# A nanobody against the HTLV-1 RNase H domain

A leucine near the end of a helix, ringed by the binder's aromatic side chains, marks this site on the RNase H type-1 domain of the human T-cell leukemia virus 1 Gag-Pro-Pol polyprotein. All structures and outcomes here are computed predictions, not laboratory measurements.

Target: INTAPCLFSDGSTSRAAYILWDKQILSQRSFPLPPPHKSAQRAELLGLLHGLSSARSWRCLNIFLDSKYLYHYLRTLALGTFQGRSSQAPFQALLPRLLSRKVVYLHHVRSHTNLPDPISRLNALTDALLITPVL

Starting nanobody: EVQLVESGGGLVQPGGSLRLSCAASGFTFIDNSFGWFRQAPGQEREFVALIRRLGGSTDYEDSAKGRFTISRDNAKNTVYLQMNSLKPEDTGVYFCAAFRFDPKENMIRIYWGQGTQVTVSS

Predicted structure:
């Protein structure tokens, strides 16, 4: 309901994707996971990291995540339940990109809902980039 | 009205120590987690250390482990970074940040200080 621009992230066992949106799609990308490990959670995190880097000028933003694990990880950052993972380089890279903002709104969106609202449609498009990487 | 004021930076030789302070006001101190970040010229801010709200758990970037200690004094509304065994690569501007998750608005709000310079050189 707020007017801040939006970042959508998603991942599969083989690909990561993100969409940047502010009244229109400003950027969309899909890319393969780098070795050595393939997981949907790692993929969505990588999509988020690339999206945040592409949107480095955004001081306020909405982040929409499909992964419940990543959504809860971000929510717990300030609540005293964040568990540092020194062997997880993507998590270490997240903090400076995320905390360099002023306000970050967090949303968990459910996949495959077929709901017609714009947010659900953008989330579905982000998921589709994981299958059809033409863009 | 929210203010974070860092102090305690300076020039120190390699192997030396410094203690940074971050005095906080304008919000409920115990509800916030705090972090220290550093920035060398031409580089992005790097995470250094984090202490979670209410004197909770801490995390450190790999190069700070064993050398730096983050702590908080809830009675004085102050966060500290004790830096020992300093190296030239620790040189940079050190920033204090406060953040919390607001469940009513479902957001992370971040406040930053203006920074304090740390220079490690022979």
């Amino acid at each position: 309901i707020n007017t801040a621009p939006c970042l959508f992230s998603d991942g599969s066992t083989s690909r990561a994707a993100y969409i940047l949106w502010d009244k229109q799609i400003l950027s969309q990308r899909s890319f393969p996971l780098p070795p050595p490990h393939k997981s949907a959670q790692r993929a969505e995190l990588l999509g988020l990291l690339h999206g945040l880097s592409s949107a480095r000028s955004w001081r306020c933003l909405n982040i929409f995540l499909d992964s419940k694990y990543l959504y809860h990880y971000l929510r717990t950052l300030a609540l005293g339940t964040f568990q540092g993972r020194s062997s997880q380089a993507p998590f270490q890279a997240l903090l400076p990109r995320l905390l360099s903002r002023k306000v970050v709104y967090l949303h968990h969106v459910r996949s495959h809902t077929n709901l017609p609202d714009p947010i659900s449609r953008l989330n579905a498009l982000t998921d589709a980039l994981l299958i059809t990487p033409v863009l | 009205e929210v203010q974070l004021v860092e102090s305690g930076g300076g020039l120190v030789q390699p192997g030396g120590s410094l203690r940074l302070s971050c005095a906080a006001s304008g919000f409920t101190f115990i509800d916030n987690s705090f972090g220290w970040f550093r920035q060398a010229p031409g580089q992005e801010r790097e995470f250094v250390a984090l202490i979670r709200r209410l004197g909770g758990s801490t995390d450190y970037e790999d190069s700070a482990k064993g050398r730096f200690t983050i702590s908080r004094d809830n009675a004085k509304n102050t966060v500290y970074l004790q830096m020992n065994s300093l190296k030239p690569e620790d040189t940079g501007v050190y920033f204090c940040a406060a953040f919390r998750f607001d469940p009513k608005e479902n957001m992370i709000r971040i406040y930053w200080g203006q920074g304090t310079q740390v220079t490690v050189s022979s």

Numbering is sequential along each chain rather than by an antibody scheme. Residues belong to the binder unless marked as the target's. Each step starts from the parent sequence, the best design so far.

## CDR2 and the target loop

Step 1 makes L50->F, R52->K and R53->Y. L50 has no lasting contact, R52 rests on target G80, and R53 hydrogen-bonds to the target's L79 backbone. With these changes, predicted binding suffers badly. F50 and K52 gain loop contacts, but Y53 loses the backbone bond, which may contribute.

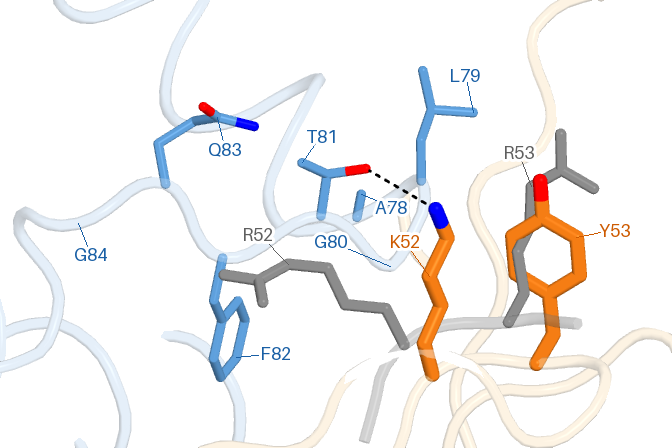
R52->K and R53->Y beside target A78 to G84, with old side chains gray, new ones orange and target residues blue. These views use one predicted model apiece and draw its polar contacts as dashes; the text goes by what most predictions agree on, which may be fewer bonds.

## CDR3, CDR1 and the target's strand and helix

Step 2 makes N106->V, R109->Y and I110->Y in CDR3. N106 bonds to target Y71 and L106, R109 grazes the surface, and I110 pairs backbones with target K102. All told, the variant is predicted to bind far more weakly. No reliable pose emerges, so contacts cannot explain why.

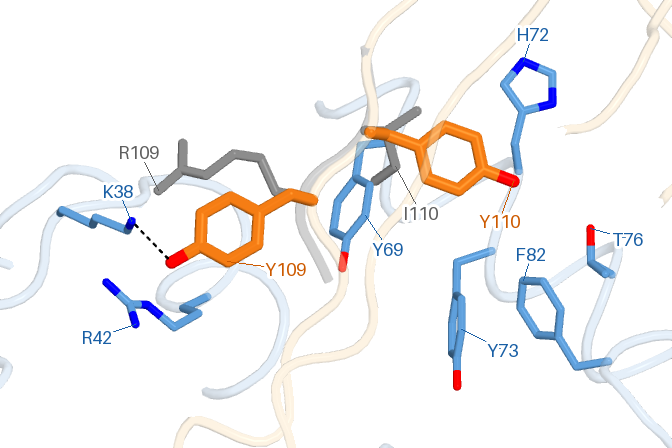
I110->Y and R109->Y, with the old binder laid onto the new pose, near target Y69, H72 and Y73.

Step 3 combines S33->N, F101->V and I108->K. S33 bonds to the target's A78 backbone, F101 lies against target R75, L79 and L106, and I108 touches target V104 and L106. The modelled interface weakens sharply. The pose is uncertain, though a charged lysine plausibly suits this hydrophobic patch poorly.

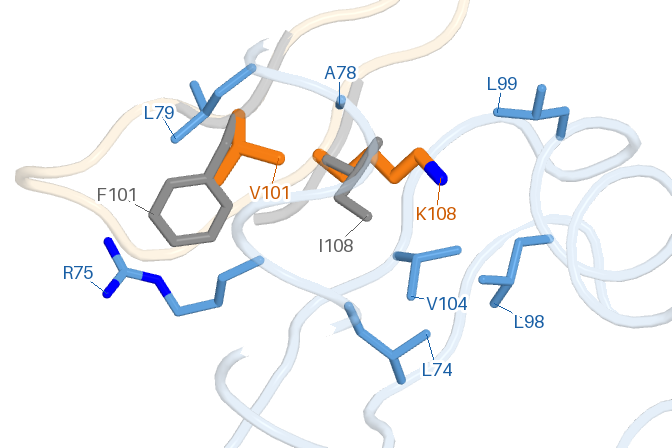
I108->K and F101->V among target R75, A78, L79, L98 and V104.

Step 4 makes S33->N alone, at CDR1's contact with target A78. Of the two sequences, the better predicted binder is the variant, which is carried forward. N33 keeps the bond, while F101 gains one to the backbone of target A78, and D59 to those of target S86 and S87. The longer polar side chain may subtly reseat the loops.

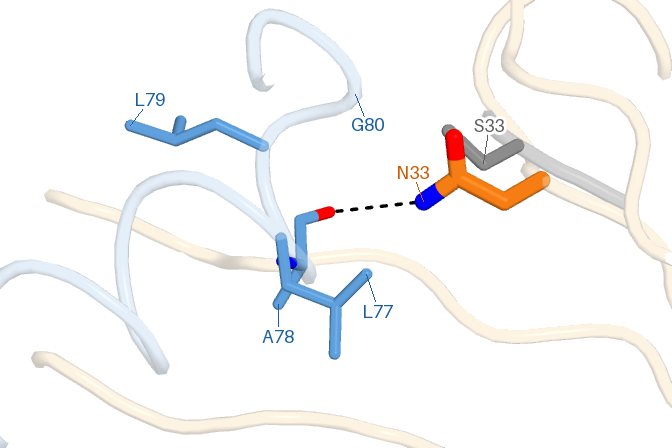
S33->N beside target L77 to G80.

Step 5 makes M107->Y, where methionine lies across target V103 and Y105. If this change were made alone, binding would probably be compromised. Tyrosine touches the same pair, so local contacts offer no explanation. Farther away, D59 loses its backbone bonds.

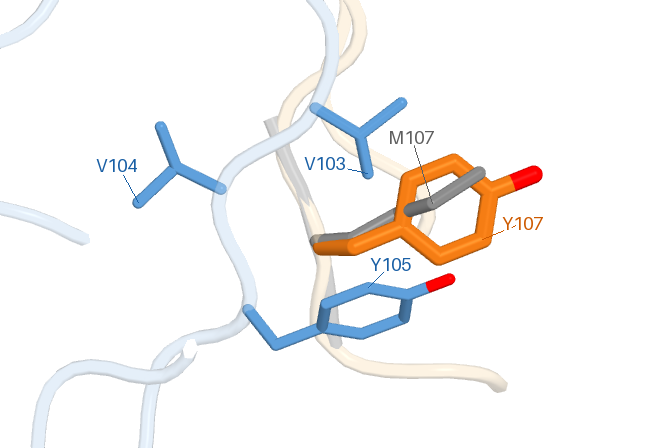
M107->Y over target V103, V104 and Y105.

## Polar contacts of the binding loops

Step 6 makes R52->I, R53->Q and N106->W. The arginines bond to the target backbone at F82 and L79, and N106 to target Y71, R75 and L106. Judged against the parent sequence, the predicted effect is a large reduction in binding. Q53 finds other loop partners and W106 still reaches target Y71, but backbone pairing with target L106 disappears, perhaps because tryptophan is too bulky.

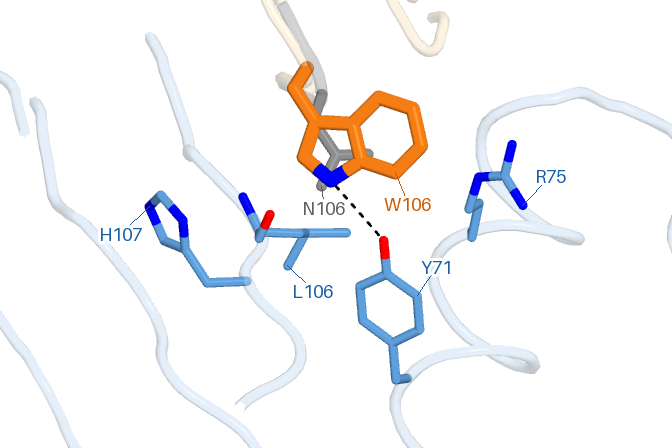
N106->W beside target Y71, R75 and L106.

Step 7 makes R53->S, at the residue bonded to the target's L79 backbone. Here predicted binding suffers. Serine hardly reaches the loop, and N106 loses bonds too, suggesting that arginine's reach helps seat the binder.

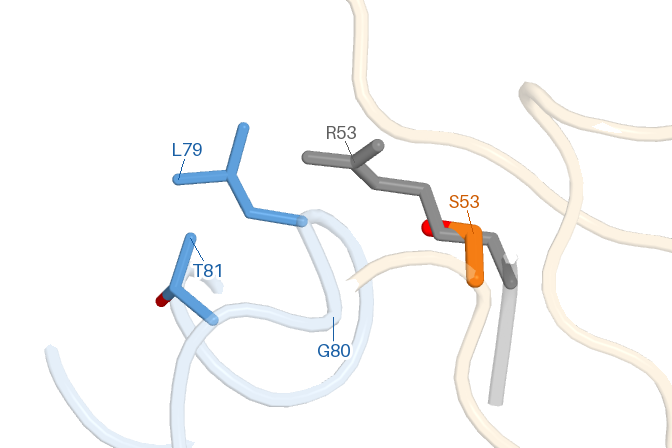
R53->S beside target L79, G80 and T81.

Step 8 makes N33->H, D59->S and R109->W. N33 bonds to target A78 and D59 to target S86 and S87, while R109 skims target K102 and V103. Overall, this variant is expected to bind much more weakly. H33 keeps its bond and W109 meets target V103, but the bonds from positions 59 and 53 vanish, a possible cause.

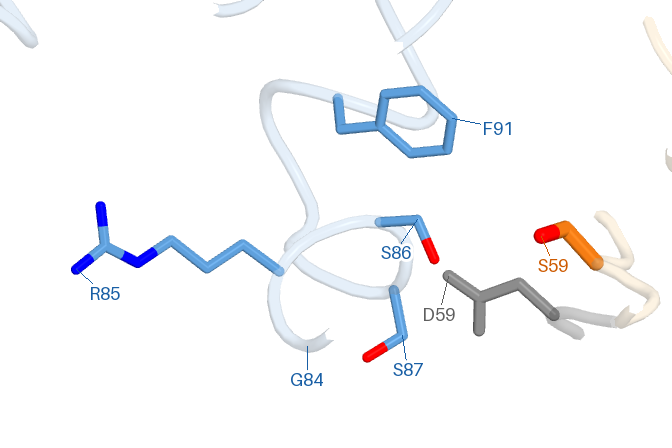
D59->S near target S86, S87 and F91.

Step 9 makes N33->R, N106->M and I110->D, at residues touching target A78, Y71 and L99 respectively. The modelled interface is greatly weakened, with no dependable pose. A carboxylate beside leucine and the loss of N106's amide are both plausible liabilities.

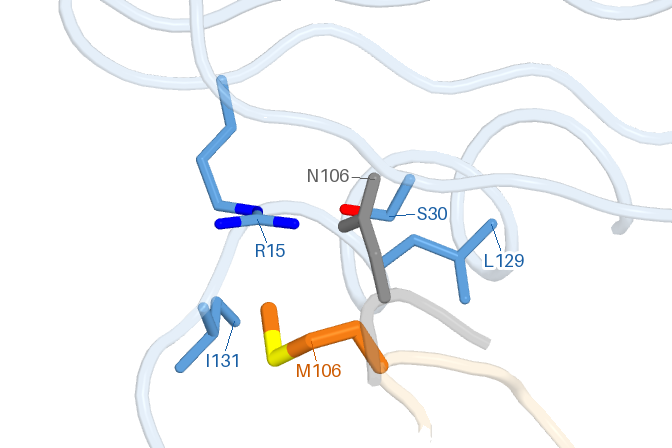
N106->M, with the old binder laid onto the new pose, near target R15, S30, L129 and I131.

## CDR3 along the target strand

Step 10 makes M107->L, over target V103 and Y105. Between parent sequence and variant, the better predicted binder is by far the parent. Leucine retains only target Y105, and framework F37 and F47 leave target L95. Its shorter, branched side chain may fail to span the strand's surface.

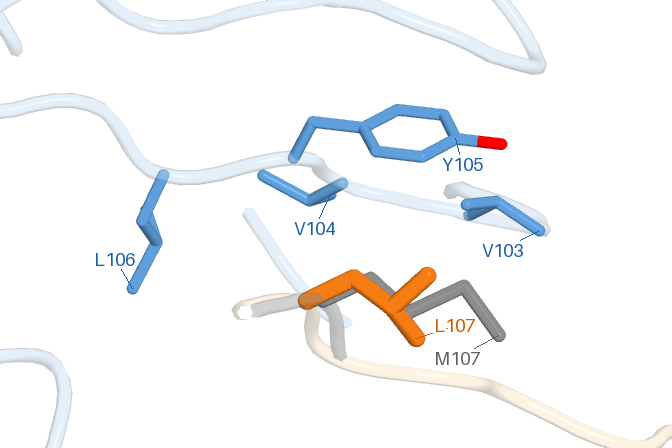
M107->L beside target V103 to L106.

Step 11 combines R100->T, E105->R and M107->Y. R100 brushes target A78, E105 brushes target Y105, and M107 covers target V103 and Y105. With all three made, binding would probably improve, and they enter the parent sequence. Contacts at these positions stay much the same, leaving the gain unexplained. Since Y107 alone is unfavorable, one or both companions presumably matter.

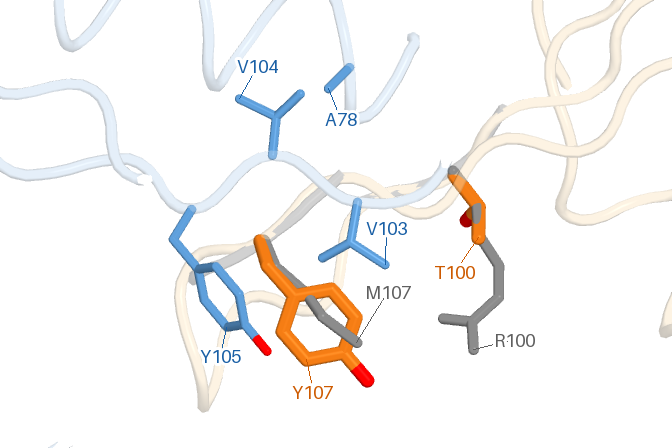
M107->Y and R100->T with target A78, V103 and Y105.

Step 12 makes I110->S. Isoleucine sits against target L99, R101 and K102, pairing backbones with the last. The computed effect, relative to the parent sequence, is reduced binding. Serine bonds to the target backbone at L99 and R101, apparently too little to replace the lost pairing and packing.

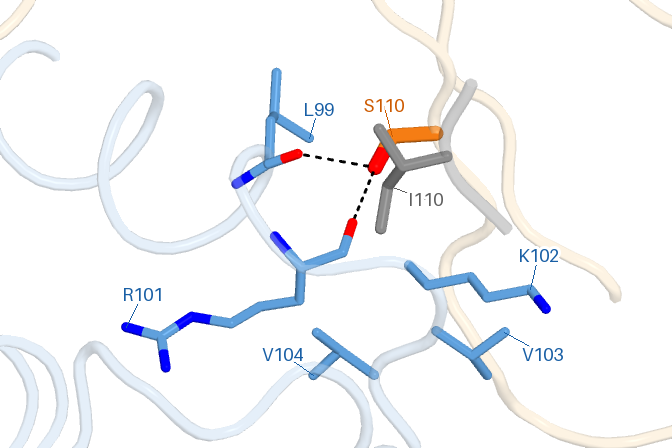
I110->S beside target L99, R101 and K102.

## Around the target loop and helices

Step 13 makes N33->L, R52->T and T58->D. N33 and R52 bond to the target backbone at A78 and F82, while T58 has no regular partner. Predicted binding suffers severely. The pose is unresolved, but leucine's side chain cannot hydrogen-bond as asparagine's does, which may matter.

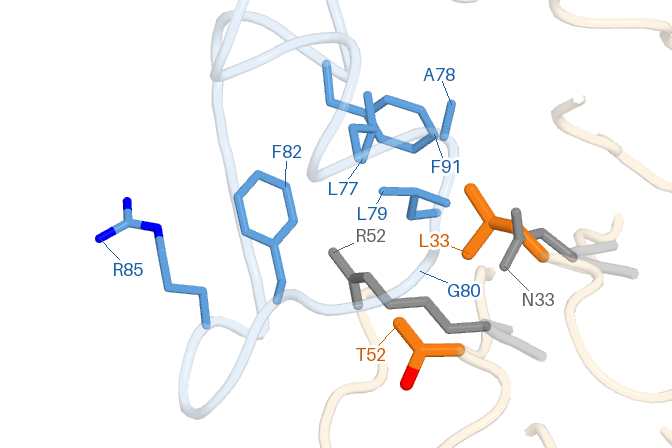
N33->L and R52->T near target A78, G80 and F82.

Step 14 makes R53->Y, S57->Y and P103->Q. R53 bonds to target L79, S57 grazes target F82 and Q83, and P103 has no consistent contact. Altogether, the variant is modelled to bind far more weakly. Y57 and Q103 add contacts, but Y53 loses its bond and N106 releases target Y71 and R75, losses that may outweigh the gains.

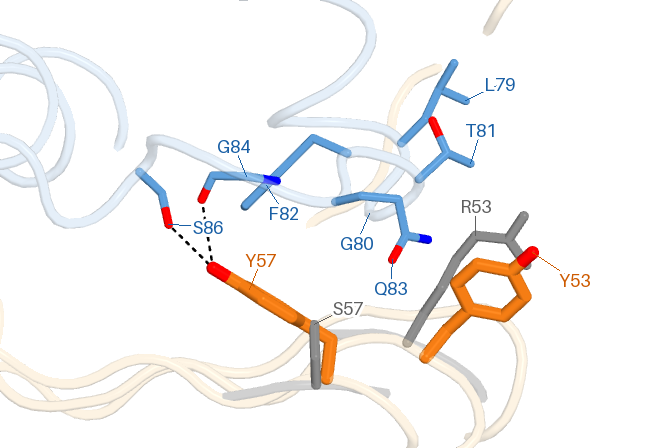
S57->Y and R53->Y along target L79 to G84 and S86.

Step 15 makes R52->K, F99->Y and F101->Q. R52 holds target G80 and F82, F99 touches target A78 and L99, and F101 covers target R75, A78 and L79. The predicted interface weakens greatly. Y99 and Q101 gain backbone bonds, but K52 scarcely makes contact and N33 loses its bond. Added polarity may disturb this largely hydrophobic region.

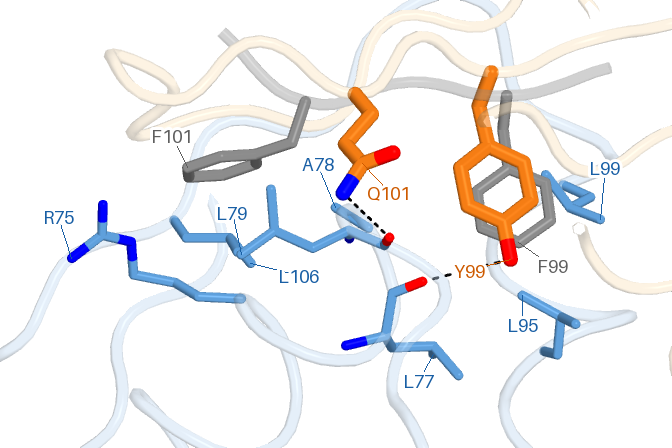
F99->Y and F101->Q among target L77, A78, L79, L95 and L99.

Step 16 makes L54->I, F101->L and I110->S. L54 has no stable contact, F101 covers target R75, A78 and L79, and I110 meets target L99, R101 and K102. Of parent sequence and variant, the better predicted binder is narrowly the variant, which is kept. I54 pairs backbones with target G80, and L101 preserves the packing while pairing with target A78. S110 now retains the pairing with target K102. Because S110 alone is unfavorable, its companions probably compensate.

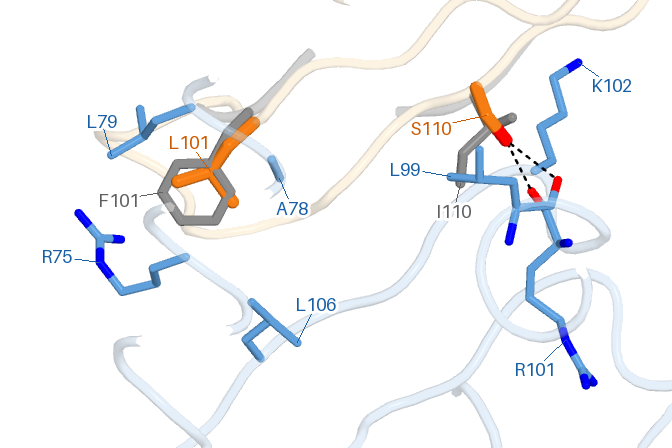
I110->S and F101->L with target R75, A78, L79, L99 and K102.

## The whole interface

The best design comes from step 16 and is predicted to bind far better than the start. It carries S33->N, L54->I, R100->T, F101->L, E105->R, M107->Y and I110->S.

Final nanobody: EVQLVESGGGLVQPGGSLRLSCAASGFTFIDNNFGWFRQAPGQEREFVALIRRIGGSTDYEDSAKGRFTISRDNAKNTVYLQMNSLKPEDTGVYFCAAFTLDPKRNYIRSYWGQGTQVTVSS

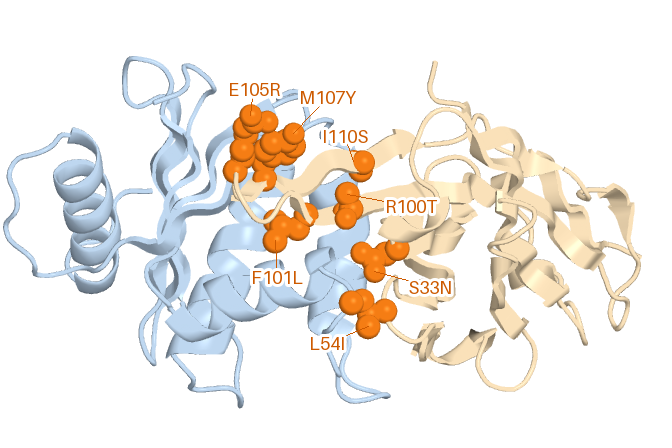
The final complex, with the target pale blue, the binder pale orange and side chains that differ from the start as orange spheres.

The predictions favor a binder that covers the target's hydrophobic helices and hydrogen-bonds to its exposed backbone. Aromatic F37, F47, F99 and W112 cover the area around target L95 and L99, while N106, hydrophobic I108 and position 110 pair with the target backbone from K102 to L106. Asparagine is favored at 33 and 106, arginine at 52 and 53, and phenylalanine or leucine at 101, although only 33 and 53 among these are tested singly. Position 107 appears to need enough reach for both target V103 and Y105.

The predictions argue against serine at 53, leucine at 107 and, less certainly, charges at 108 or 110. Trading established backbone bonds for new peripheral contacts generally fares poorly, and Y107 and S110 are favored only with their accompanying changes.